A single glutamate, at the end of a helix, sits at the centre of our site, with a nanobody loop gathered around it. It belongs to the target, an ArsR family transcriptional regulator from Halobacteria. All structures and binding effects here are model predictions, and experiments might show something different.

Here is the target: MAGPHTSRLTETFDLLSHPYRRYVLYYLTRESEAVGIDTLAAVIANWDGDGTKTPPGSGRRDVETALRHTHLPKLADAGIVLFGTNADAIEFRATDRFDRILEETARLDGYMQTAPSE

And the starting nanobody: QVQLQESGGGLVQPGGSLRLSCAASGFYFNITEMYWVRQAPEKGLEWVSTISALYGRTYYKDSVKGRFTVSRDNAKNTLYLQMNSLKPEDAAQYYCAKNVNPIGPGTLESFSRGQGTQVTVSS

Numbering runs sequentially along each chain, with no antibody scheme. That glutamate, target Glu31, hydrogen-bonds with the binder's CDR2 loop. CDR1 meets target Tyr27 and Arg30, while CDR3 reaches target Trp47 and the C-terminal tail. Each step makes replacements in the best design so far, which we call the template.

We begin with Tyr28→Thr and Tyr59→Asp. Tyr28 grazes target Asn46, and Tyr59 rests against target Arg30 and Thr114. Predicted binding is stronger, and both enter the template. Thr28 still only grazes Asn46, while Asp59 forms a salt bridge with Arg30. That charge pairing is a plausible cause, though the two replacements are not tested separately.

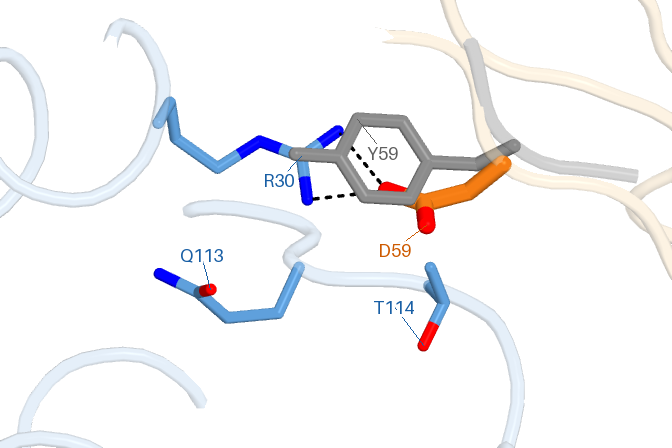
Tyr59→Asp, with the old side chain gray, the new one orange, and target Arg30, Gln113 and Thr114 blue. In every panel, a dashed line is a polar contact in that particular model; the description keeps to bonds found in a majority of the models.

Next, Asn101→Gln lengthens a CDR3 residue that has no steady contact with the target. Predicted affinity falls sharply. The model cannot place this variant confidently, and the template's contacts do not explain why one extra carbon matters so much.

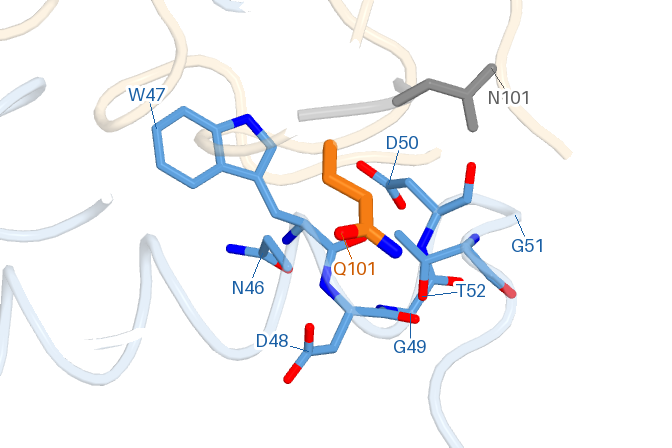
Asn101→Gln, overlaid on the template's pose near target Trp47 and Asp48.

Now we pair Ser52→His with Pro102→Phe. The serine hydrogen-bonds to target Glu31, and the proline lies against target Trp47. Together they are expected to hurt badly. No reliable complex emerges; either larger ring might crowd the interface.

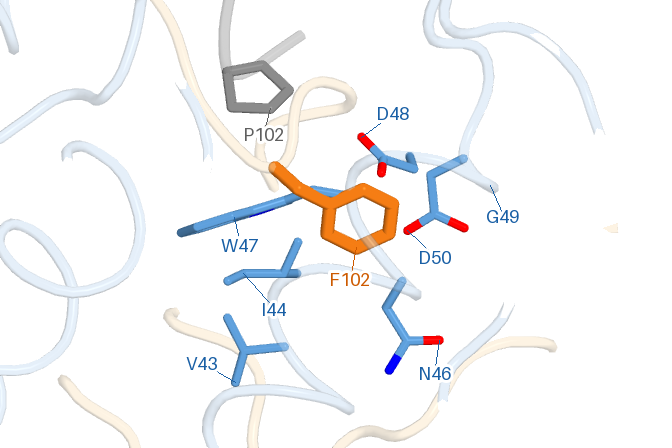
Pro102→Phe, overlaid on the template's pose near target Val43, Asn46 and Trp47.

Ala53→Asn changes a residue whose backbone hydrogen-bonds to target Glu31. Predicted binding is much weaker. The binder's placement becomes uncertain, perhaps because the loop needs a small side chain here to approach the glutamate.

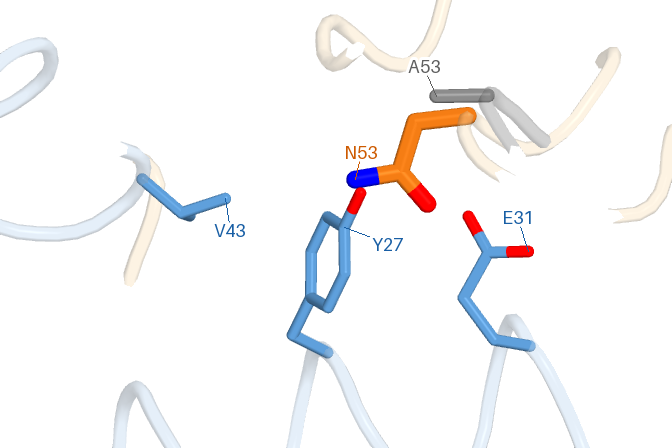
Ala53→Asn, overlaid on the template's pose near target Tyr27, Glu31 and Val43.

With Gly104→Leu, we alter a residue that bonds backbone to backbone with target Asp109 and Gly110. Predicted affinity falls, and the model finds no convincing arrangement. Glycine allows backbone shapes that leucine resists, and this turn may need one.

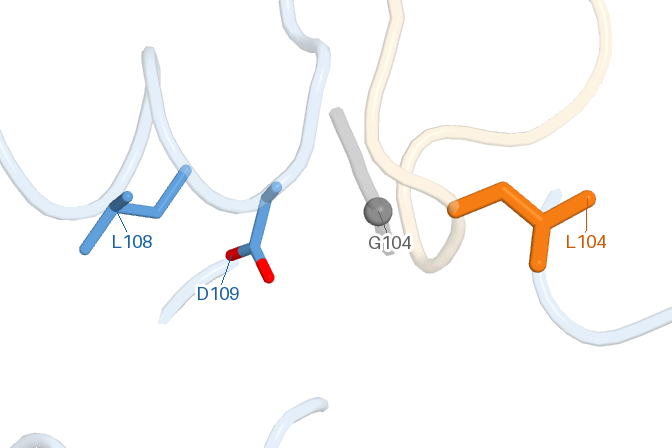
Gly104→Leu beside target Leu108 and Asp109.

Over in CDR1, Glu33→Tyr replaces a binder glutamate that leans on target Arg30 and forms a salt bridge with it. The result is far weaker predicted binding, with no dependable pose. Tyrosine could lie against arginine, but it lacks the negative charge that probably matters here.

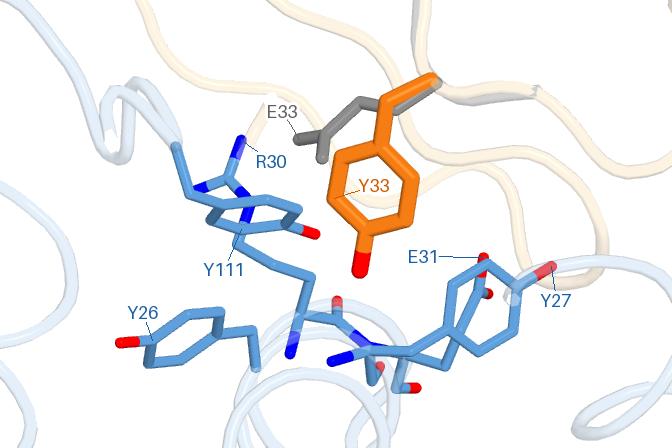
Binder Glu33→Tyr, overlaid on the template's pose near target Tyr27, Arg30 and Glu31.

Consider Tyr55→Lys. This tyrosine lies against target Glu31 and Glu33, hydrogen-bonds to the backbone of target Ala34, and bonds to Glu31 through its own backbone. Predicted affinity falls steeply. No trustworthy complex results, even with acidic neighbours for the lysine, which suggests that the ring's shape and hydrogen bonding count for more than added charge.

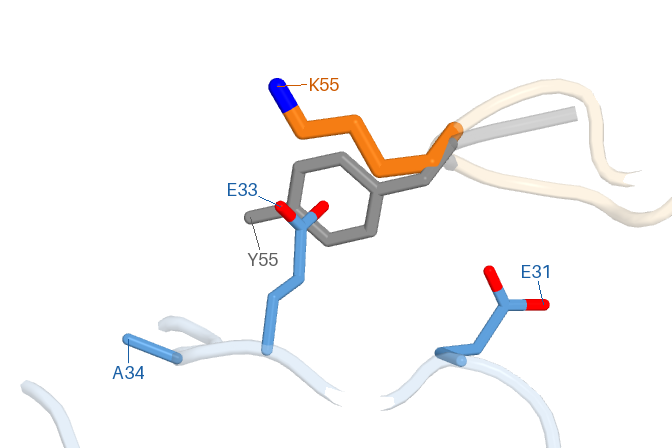
Tyr55→Lys beside target Glu31, Glu33 and Ala34.

We return to Pro102→Phe, now alone, at the contact with target Trp47. It is expected to hurt greatly, and again the binder cannot be placed with confidence. This replacement could thus account for the earlier pair's result, leaving the effect of Ser52→His unknown.

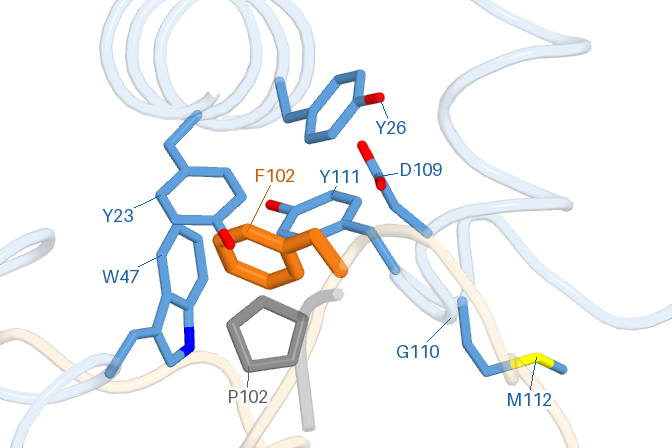
Pro102→Phe, overlaid on the template's pose near target Tyr23, Trp47 and Tyr111.

Pro102→Trp offers that same target tryptophan a different ring. Predicted binding is far weaker, and the pose is unresolved. Taken together, the two aromatics suggest that proline's compact size, or its restraint on the backbone, suits this spot.

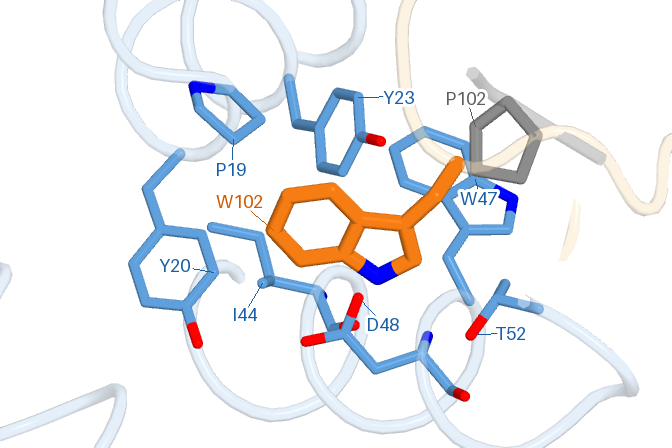
Pro102→Trp, overlaid on the template's pose near target Tyr20, Tyr23 and Trp47.

At the end of CDR3, Phe111→Leu changes a residue resting on target Met112. Predicted affinity rises, and the leucine joins the template. The pose shifts, with binder Leu111, Tyr35 and Trp47 all against target Pro116. Binder Ile31 gains contact with target Asn46, while binder Ile103 leaves target Tyr23. The smaller hydrophobic side chain may let the tail settle more snugly.

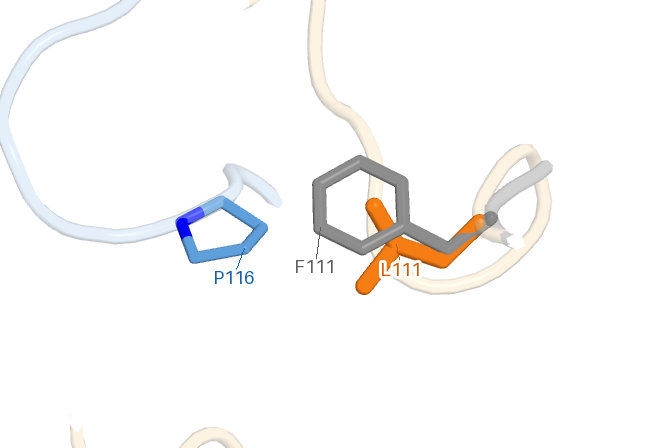
Phe111→Leu beside target Pro116, with the old binder overlaid on the new pose.

Val100→Ser makes a polar residue of one that just brushes target Asn46. This is expected to hurt. Ser100 brushes target Trp47 instead, and the pose moves. Some contacts appear, but the binder loses those from Ile31 to target Asn46, Tyr35 to Pro116, and Asp59 to Thr114. Valine may act indirectly, by supporting the loop.

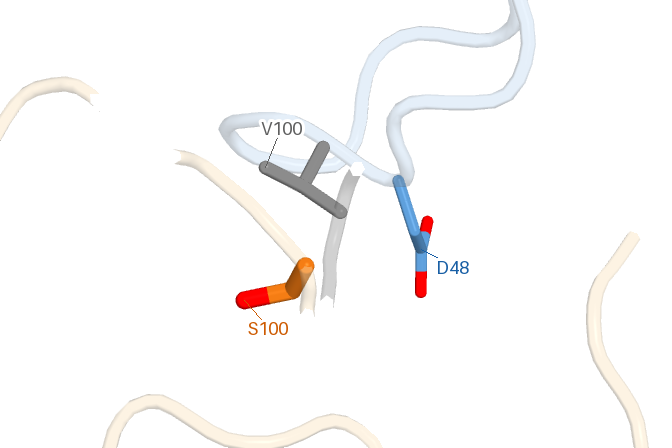
Val100→Ser beside target Asp48, with the old binder overlaid on the new pose.

The next step combines Ser52→Ile and Gly106→Glu. Ser52 hydrogen-bonds to target Glu31, and the backbone of Gly106 to target Ser117. Predicted affinity falls a long way, and no clear pose remains. Isoleucine lacks the hydroxyl and glutamate may crowd the tail, but we cannot divide the blame.

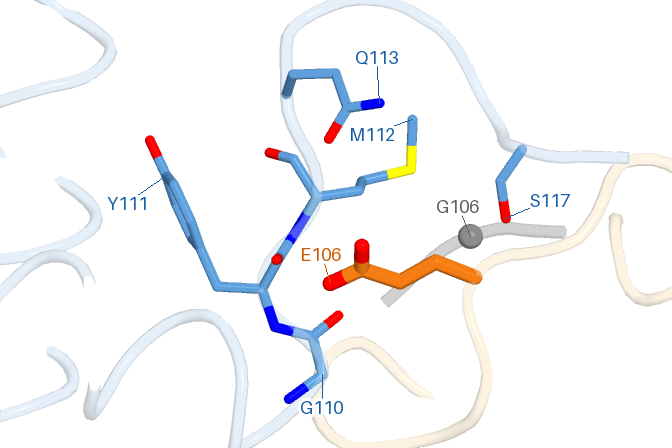
Gly106→Glu, overlaid on the template's pose near target Met112, Gln113 and Ser117.

Ile103→Thr alters a residue nestled among target Tyr26, Tyr27, Arg30, Trp47 and Tyr111. Much weaker binding is predicted. The model cannot settle on a complex, probably because threonine is too small and polar for this largely aromatic pocket.

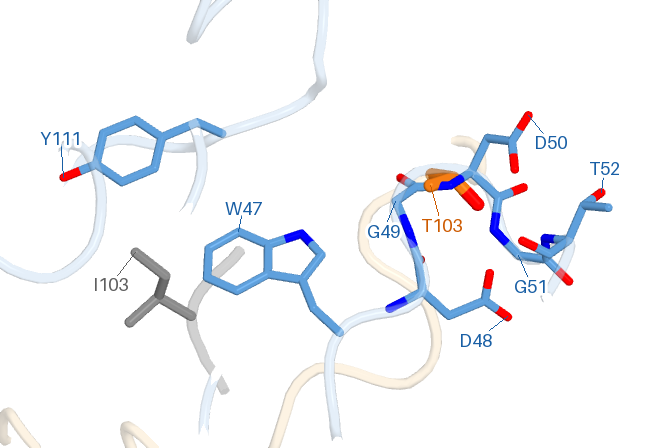
Ile103→Thr, overlaid on the template's pose near target Trp47, Asp48 and Tyr111.

In the same pocket we try Ile103→Tyr, along with Pro105→Trp, where the proline touches target Gly110. The pair is expected to hurt severely. The binder shifts: Tyr103 lies on target Pro19, and Trp105 scarcely reaches target Leu108. Added bulk at either position may displace the loop.

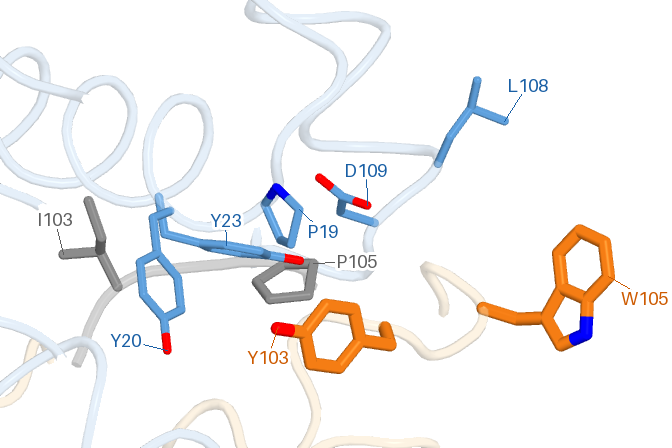
Ile103→Tyr and Pro105→Trp near target Pro19 and Leu108, with the old binder overlaid on the new pose.

Back in CDR1, Thr32→Tyr enlarges a residue with no consistent target partner. Predicted binding is stronger, so this becomes the template. Tyr32 hydrogen-bonds to target Asn46, and its longer reach is the likely reason. Elsewhere, binder Pro105 trades target Gly110 for Gln113, Thr114 and Ala115, and binder Tyr35 leaves target Pro116.

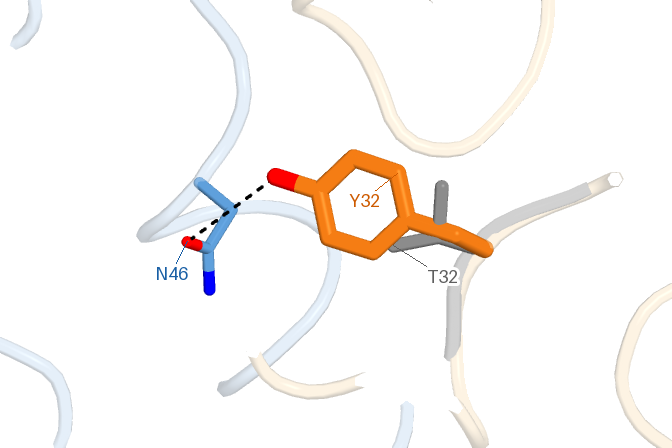
Thr32→Tyr beside target Asn46.

Thr107→Asn changes a residue in light contact with target Pro116, Ser117 and Glu118. Here predicted affinity falls. Asn107 still skims the first two, but despite gains elsewhere, binder Gly106 loses a hydrogen bond to Ser117, and binder Ile103 and Pro105 lose target Tyr111 and Thr114, respectively. Threonine's branching may help keep its neighbours aligned.

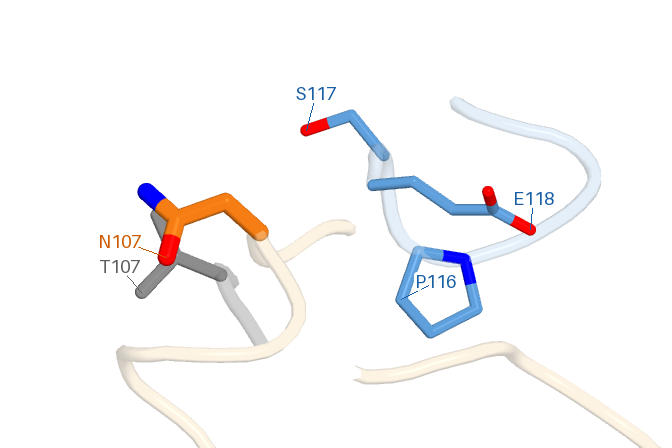
Thr107→Asn beside target Pro116, Ser117 and Glu118.

Now take Ile103→Phe together with Thr107→Asn. The isoleucine sits against target Tyr26, Tyr27, Arg30 and Tyr111, while the threonine skims the tail. Predicted binding is far weaker, with no credible pose. Since Thr107→Asn alone costs less, phenylalanine probably adds to the loss by fitting the pocket poorly.

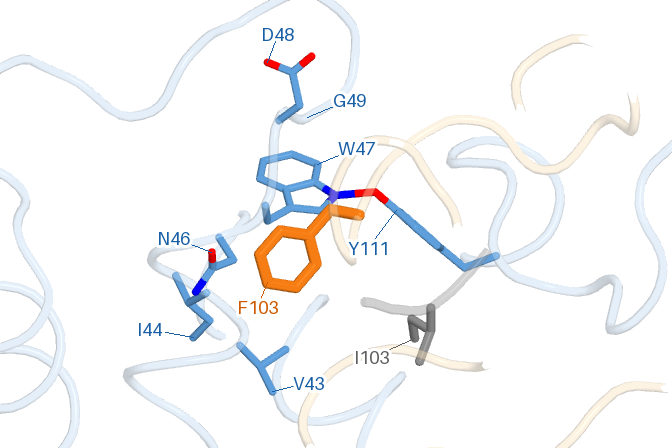
Ile103→Phe, overlaid on the template's pose near target Val43, Trp47 and Tyr111.

The best design of the series therefore carries Tyr28→Thr, Thr32→Tyr, Tyr59→Asp and Phe111→Leu. Its interface is modelled with confidence, and its predicted binding is far stronger than that of the start.

Here is its sequence: QVQLQESGGGLVQPGGSLRLSCAASGFTFNIYEMYWVRQAPEKGLEWVSTISALYGRTDYKDSVKGRFTVSRDNAKNTLYLQMNSLKPEDAAQYYCAKNVNPIGPGTLESLSRGQGTQVTVSS

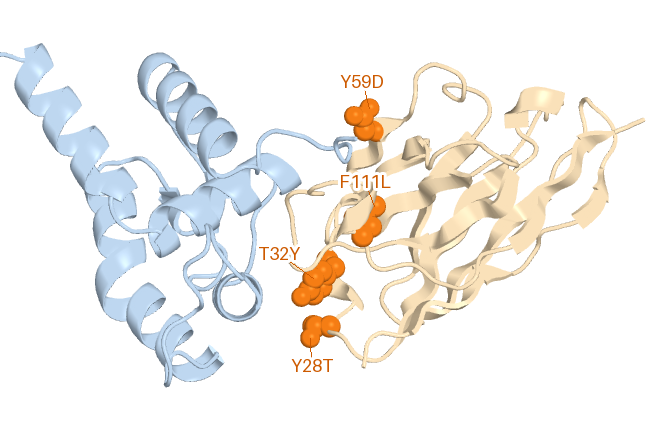
The whole final complex, with the target pale blue, the binder pale orange, and side chains that differ from the start as orange spheres.

So what does this target want? Around its Glu31, the predictions favor a CDR2 with small Ser52 and Ala53, hydrophobic Leu54 and aromatic Tyr55, using backbone as well as side chains for hydrogen bonds. Opposite charges flank this grip: binder Glu33 meets target Arg30, and binder Arg57 meets target Glu33.

Along the helices, they favor compact, nonpolar shapes, with binder Pro102 against target Trp47 and binder Ile103 among the tyrosines. Binder Ile31 adds packing, and Tyr32 has the length and hydroxyl to reach target Asn46.

At the tail, they favor leucine at binder position 111, joining the binder's Trp47, Pro105 and Leu108 around target Pro116. Binder Gly106 holds target Ser117 through its backbone, and binder Asp59 ends up hydrogen-bonded to target Thr114 in place of its earlier salt bridge.

The predictions argue against aromatic rings at binder positions 102 and 103, a small polar residue at 103, larger residues at 53 and 104, and giving up the charge at 33 or the ring at 55. They also favor keeping Val100, Asn101 and Thr107, where even modest replacements weaken predicted binding, however little the original residue seems to touch.